Target, an HD domain-containing protein from Bacteroidales (possibly a single domain of it): MQENNPWCAAAAQLARQLHTHQTDKAGVDYFEGHLSTVASMAKTWQACVVGYLHDASEDTPHTVNQVVDILENTCGASLSPTDRAYIATALTLLNHHNAPDRETYIQRIAQNALARAVKLNDLTHNMDLSRLPNPSPKDLTRLERYKKEYAYLQLFCP

Starting design, a 76-residue minibinder: MSYKERLKEALLKLKVRIKQALEAGDYATATRKFNILAGLGLIPEKETARLIRAGEYMKLHKIAVKAINEYAASRQ

This is the structural model for those sequences.
Amino acid sequence: MQENNPWCAAAAQLARQLHTHQTDKAGVDYFEGHLSTVASMAKTWQACVVGYLHDASEDTPHTVNQVVDILENTCGASLSPTDRAYIATALTLLNHHNAPDRETYIQRIAQNALARAVKLNDLTHNMDLSRLPNPSPKDLTRLERYKKEYAYLQLFCP
Amino acid sequence: MSYKERLKEALLKLKVRIKQALEAGDYATATRKFNILAGLGLIPEKETARLIRAGEYMKLHKIAVKAINEYAASRQ
Repeated sequence: MQENNPWCAAAAQLARQLHTHQTDKAGVDYFEGHLSTVASMAKTWQACVVGYLHDASEDTPHTVNQVVDILENTCGASLSPTDRAYIATALTLLNHHNAPDRETYIQRIAQNALARAVKLNDLTHNMDLSRLPNPSPKDLTRLERYKKEYAYLQLFCP
Repeated sequence: MSYKERLKEALLKLKVRIKQALEAGDYATATRKFNILAGLGLIPEKETARLIRAGEYMKLHKIAVKAINEYAASRQ
């Protein structure tokens, strides 16, 4: 459904380009696997866009503003100032380097409806153990953290 | 406001919403909220699942209220 939106289609095209040689821990293509799965869970076109692009500024040299500029060029249109700010804020919050620690990162995401929705989708996919057939002890510790973060974010859902 | 303070306030609101859901007979909503508490580690996950399957919502409510009240009373 959201994939027919021109902004979501442009975000998919951009995410594919930005993450071309990237794979997850299991060797699965990052765009086709993780990013596309997170975007597919979106209930709004803005959550689809952010789902595709949530690691763009974290995993590449691009700033959030540069990512959104490239998105607009890819789409051949400009976002309204309201939508641009909404999307850029969520992308900024979802880059963990912008927070001093993990608790603050999750707390800030919980307070923003778009970032919260995308992070819940991100955590759902990251907690899917079928993606890690031989999880290490480090993987299991990370899973326990994700479970608590998911529950924390759910407290702030209307 | 700190992480712990925000969590305390959110849990106190959750306690009210659990009671409201149970009074309305909305066991689907109550179940989702009990599962949030289990995910946070405040109530035992396996026991929560067992009580939900058994339809023991009032017993689980007592457990949830006790856990939330103990968390809210803890020092920061």

The site is a helical surface of the target, where A151, Y152, L155 and F156 offer a largely nonpolar patch alongside the polar E103, Q107, K147 and Q154. The binder meets it with M1 at its N-terminus, Y3, R6, L7, A10 and L14 in helix 1, I36 and L40 in helix 2, and E45 in helix 3. Throughout, residues numbered above 100 are the target's and the rest are the binder's.

Every structure and every effect on binding here comes from computation, not from experiment. Each mutant is made from and compared with the current lead, initially the starting design.

What does I36->D do in helix 2?

Prediction: The mutant ranks about the same, and the current lead stays. I36 rests against the target's A151, Q154 and L155, which aspartate only grazes. Elsewhere, the M1 backbone hydrogen bond to Q107 and the L14 contact with L155 disappear. Y3 gains a backbone hydrogen bond to Y152 and R6 reaches F156, which may offset those losses.

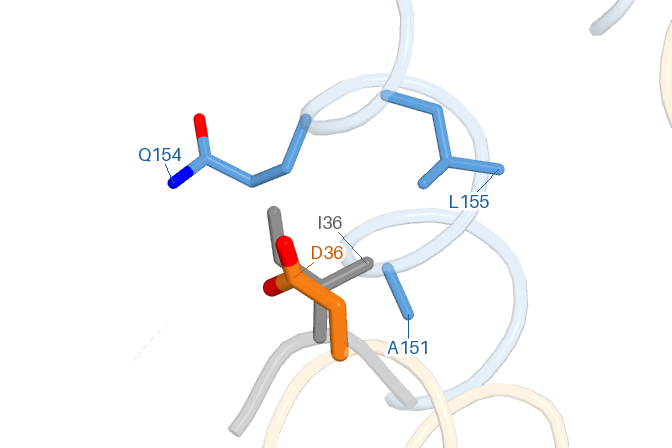
I36->D beside target A151, Q154 and L155, with the old side chain gray, the new one orange and target residues blue. Each close-up shows one of several predicted models, with close polar atoms joined by dashes; the text goes by what most predictions agree on, which may be fewer bonds.

How does A10->P fare in helix 1?

Prediction: It is expected to hurt binding and is dropped. Proline still meets L155 and F156, but M1 and R6 lose Q107 and I36 loses A151, while S2 gains a backbone hydrogen bond to E103. Proline lacks the amide hydrogen that a helix relies on, so it may distort this one.

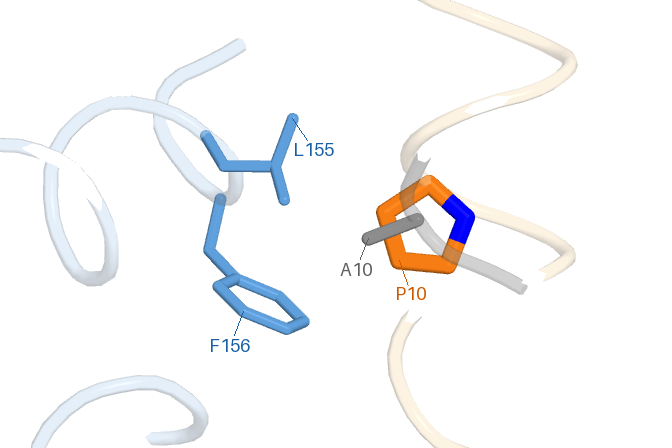
A10->P with target L155 and F156.

What about P44->D, in the loop before helix 3?

Prediction: Predicted binding is essentially unchanged, so P44 stays. Neither proline nor aspartate makes a lasting contact with the target from here.

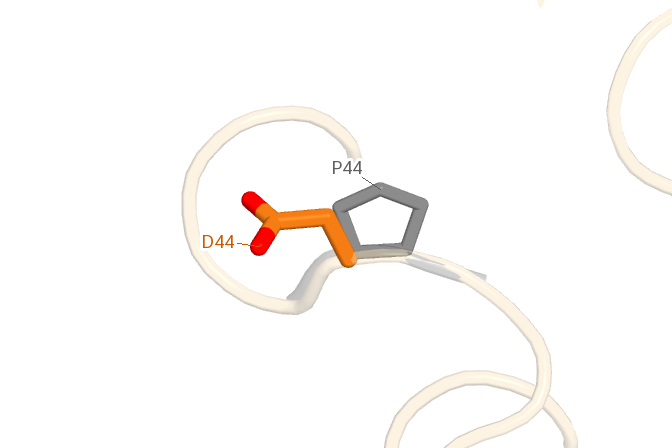
P44->D, with no target residue near enough to draw.

What happens with I36->H?

Prediction: This is a poorer predicted binder and is set aside. Histidine keeps Q154 but gives up A151 and L155, and L14 also loses L155, although Y3 adds a backbone hydrogen bond to Y152. The ring probably fits this spot less well than isoleucine does.

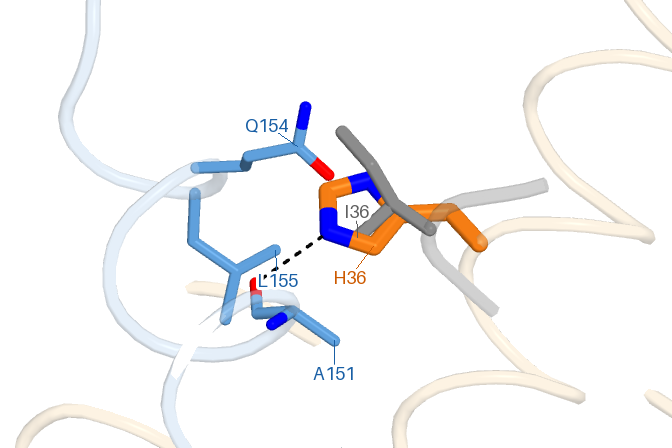
I36->H with target A151, Q154 and L155.

How does helix 2 respond to L40->E?

Prediction: The substitution is predicted to impair binding severely, and L40 is retained. Leucine lies against A151, Y152 and L155, whereas the mutant cannot be placed reliably on the target. A likely reason is the cost of stripping water from a charged group to bury it on a nonpolar patch.

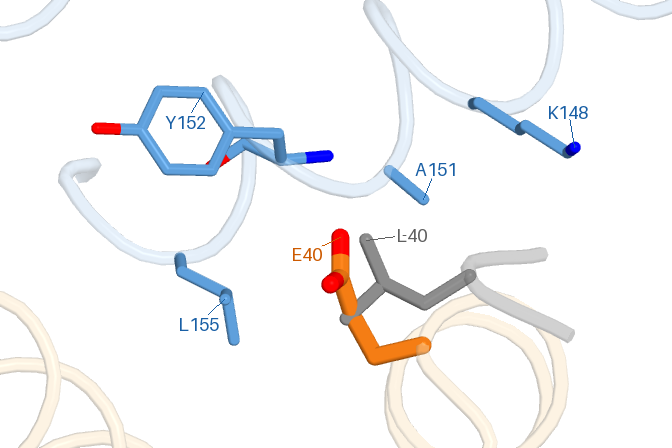
L40->E with target K148, A151, Y152 and L155.

Where does I36->F rank?

Prediction: It ranks far worse and is discarded. No dependable bound arrangement emerges, so there are no new contacts to compare. Phenylalanine is hydrophobic, but its large, rigid ring may not fit where isoleucine meets A151, Q154 and L155.

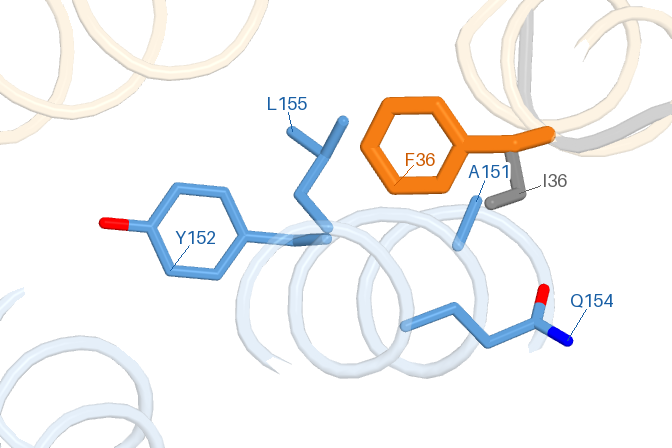
I36->F laid onto the earlier design's pose, with target A151, Y152, Q154 and L155.

What is the effect of A10->E?

Prediction: It is predicted to improve binding, and this mutant becomes the current lead. Glutamate touches L155 and F156 as alanine does, while R6 shifts from Q107 to F156. Its methylene groups may cover more of the patch while leaving the charge in water. No new salt bridge appears.

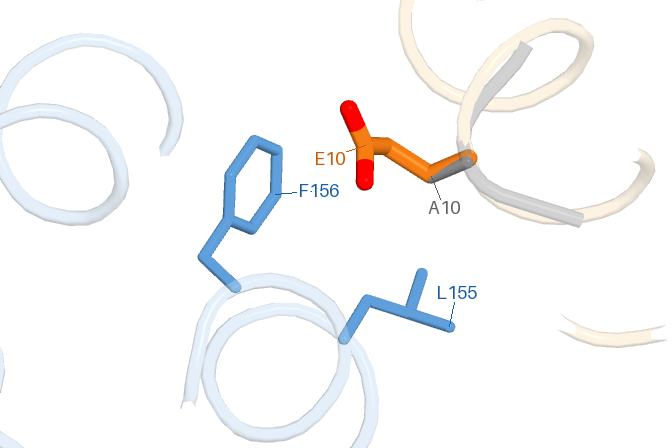
A10->E with target L155 and F156.

What follows from Y3->R, early in helix 1?

Prediction: Predicted binding is much weaker, so Y3 stays. Tyrosine sits against E103 and Y152. Arginine forms a salt bridge with E103 and touches Q107, but lets go of Y152. The M1 bond to Q107 and the I36 contact with A151 also go, though L11 reaches L155. The charge pair apparently cannot replace aromatic packing.

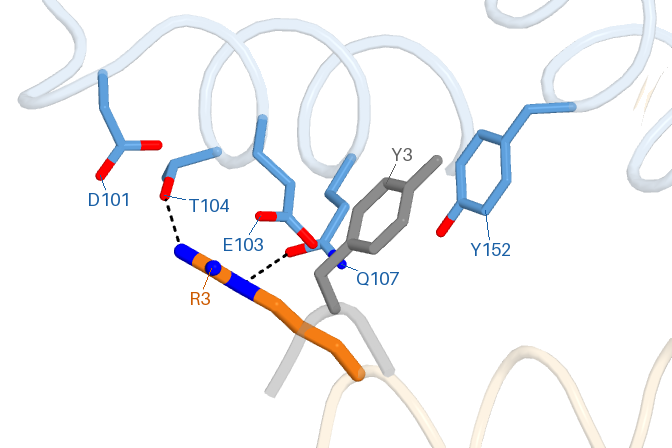
Y3->R with target D101, E103, T104, Q107 and Y152.

How does R6->S, a turn further along, compare?

Prediction: The mutant ranks better and becomes the current lead, now carrying A10->E/R6->S. Serine keeps arginine's contact with F156 and adds a hydrogen bond to Q107. Y3 also gains packing against Q107 and a backbone hydrogen bond to Y152, suggesting that the smaller side chain lets helix 1 settle more snugly.

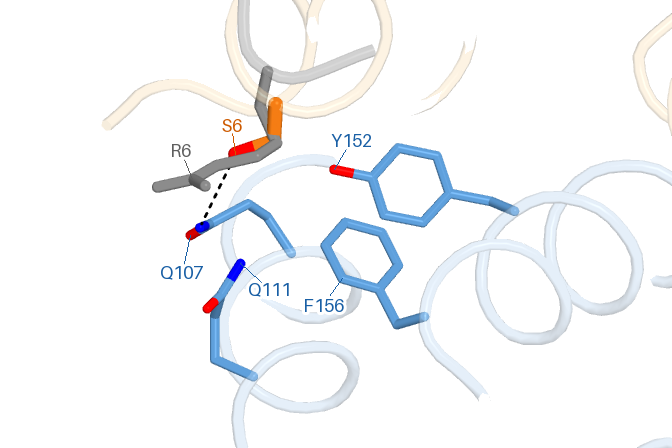
R6->S with target Q107, Q111, Y152 and F156.

What does M1->S do at the N-terminus?

Prediction: The ranking hardly moves, and M1 is kept. Its backbone hydrogen bond to Q107 gives way to a glancing contact between serine and E103, so that bond seems to matter little on its own.

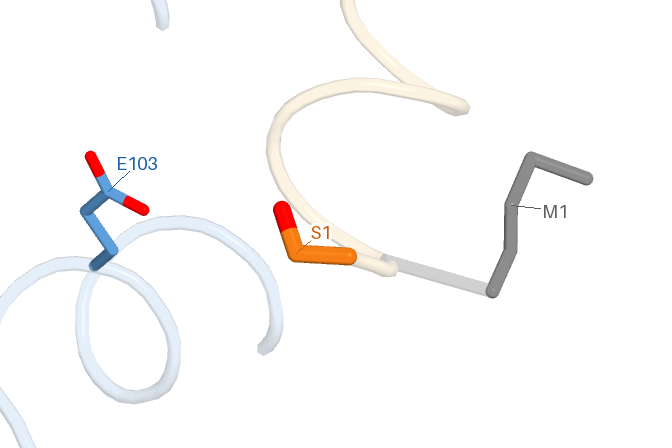
M1->S near target E103, with the old binder laid onto the new pose.

And K33->Y, in helix 2?

Prediction: It is expected neither to help nor to hurt, and is not carried forward. Neither side chain engages the target consistently. L11 picks up a contact with L155, to no evident benefit.

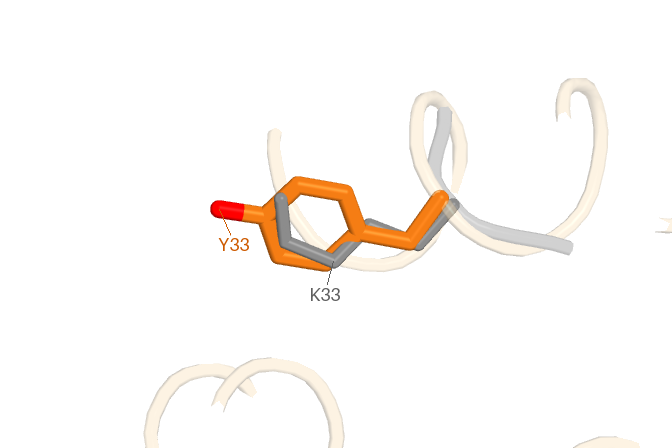
K33->Y, with no target residue close enough to show.

What comes of I36->Q?

Prediction: This is a far poorer predicted binder, so I36 remains. Glutamine only brushes A151, Q154 and L155, where isoleucine packs. Lost packing may contribute, but aspartate loosens the same contacts in the starting design at no clear cost, so these contacts do not fully explain the drop.

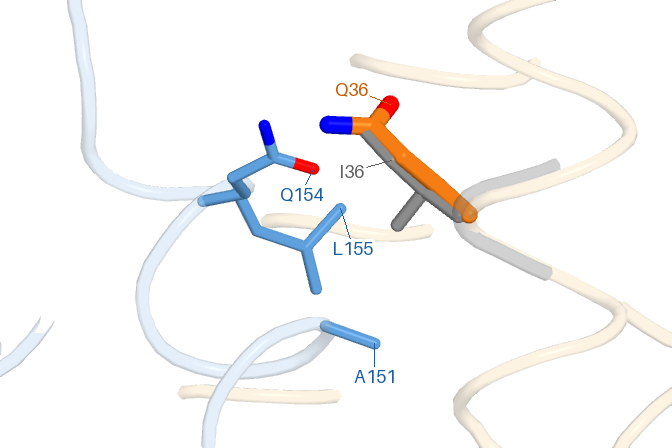
I36->Q with target A151, Q154 and L155.

How does Y3->H fare?

Prediction: It ranks far worse and is not kept. Histidine touches and hydrogen-bonds to Q107 and Y152, but lacks tyrosine's contact with E103. M1 and S6 lose their bonds to Q107 and I36 loses A151, while L11 gains L155. The smaller ring may seat helix 1 differently, at the expense of neighbouring contacts.

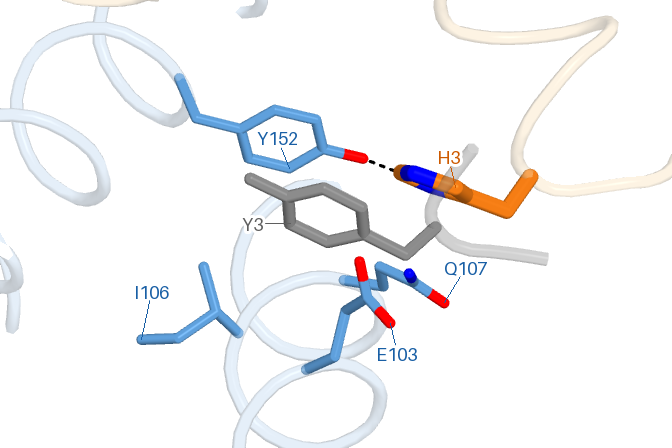
Y3->H with target E103, I106, Q107 and Y152.

What does the charge reversal E10->K do?

Prediction: It is predicted to impair binding greatly, and E10 stays. Lysine still lies against L155 and F156, but the hydrogen bonds from M1 and S6 to Q107 and from Y3 to Y152 vanish. The binder's E45 also comes close to the like-charged target E144. Charge at position 10 may influence how the whole binder sits, though no direct contact shows why.

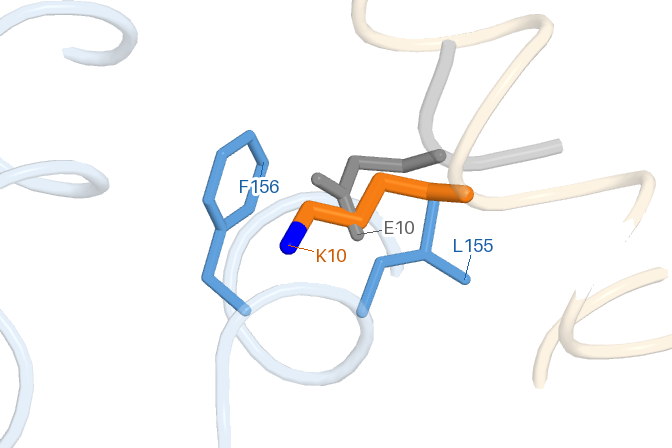
E10->K with target L155 and F156.

What happens with Y3->A?

Prediction: Predicted binding is far weaker, and the current lead stands. Alanine reaches only Q107, giving up E103 and Y152. Again M1 and S6 lose their bonds to Q107, I36 loses A151 and L11 gains L155. A methyl group seems too small to span the surface that tyrosine covers.

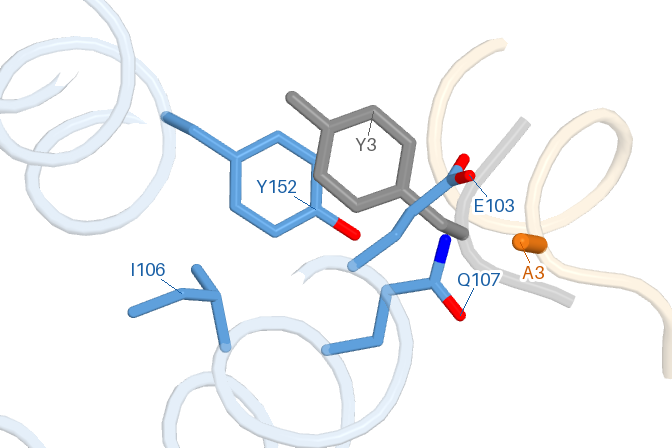
Y3->A with target E103, I106, Q107 and Y152.

What is the effect of E45->A in helix 3?

Prediction: The mutant ranks about level with the current lead and is not adopted. The salt bridge to K147 is lost and alanine makes no stable contact, while L11 gains L155. The bridge may be worth little because water competes for both charges.

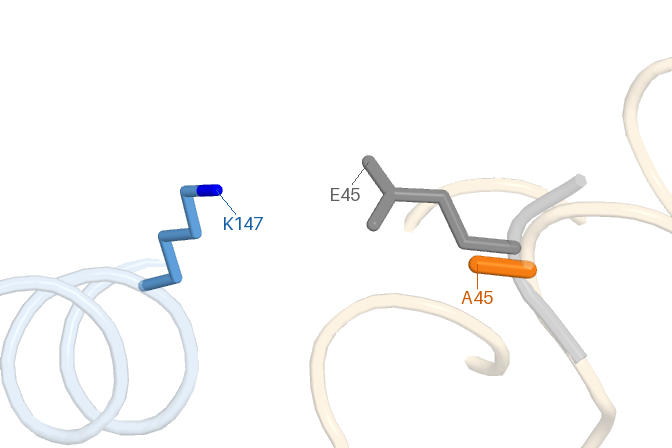
E45->A with target K147.

How does L40->P compare?

Prediction: It is expected to hurt binding badly and is dropped. With leucine's packing against A151, Y152 and L155 gone, the model finds no convincing way to seat the binder. Proline offers less nonpolar surface and may also bend helix 2.

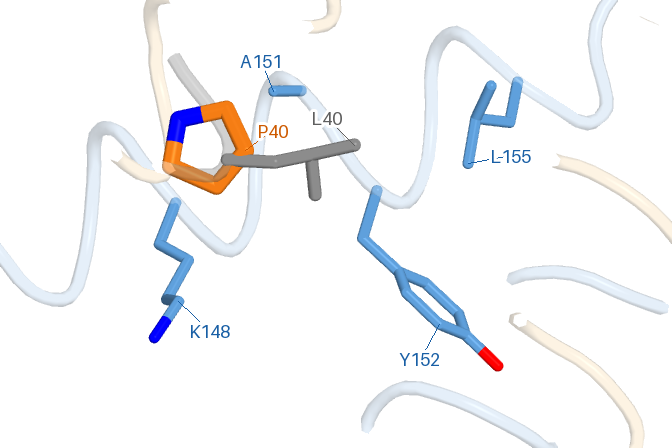
L40->P laid onto the earlier design's pose, with target K148, A151, Y152 and L155.

The best design of the series carries R6->S/A10->E, ranks far better than the start and has a confidently predicted interface: MSYKESLKEELLKLKVRIKQALEAGDYATATRKFNILAGLGLIPEKETARLIRAGEYMKLHKIAVKAINEYAASRQ

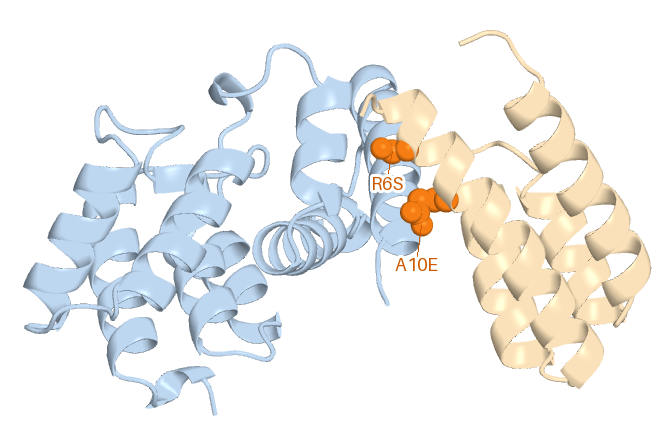
The whole final complex, with the target pale blue, the binder pale orange and the side chains that differ from the start as orange spheres.

What does this target want from a binder?

The predictions favor tyrosine at binder position 3, spanning the target's E103, Q107 and Y152, and leucine at 40, covering A151, Y152 and L155. Isoleucine suits position 36, although the tolerance of aspartate suggests that hydrophobicity alone is not the rule there. In helix 1, they prefer a small hydrogen-bonding serine at 6, next to Q107, and glutamate at 10, against L155 and F156. L7 and L14 add nonpolar contacts with Y152 and L155, respectively, but are untested.

The predictions disfavor arginine, histidine or alanine at 3, proline or lysine at 10, histidine, phenylalanine or glutamine at 36, and glutamate or proline at 40. The substitutions tried at 1, 33, 44 and 45 make little difference. Overall, they favor keeping the packing around the target's Y152 and L155 over trading any of it for a salt bridge.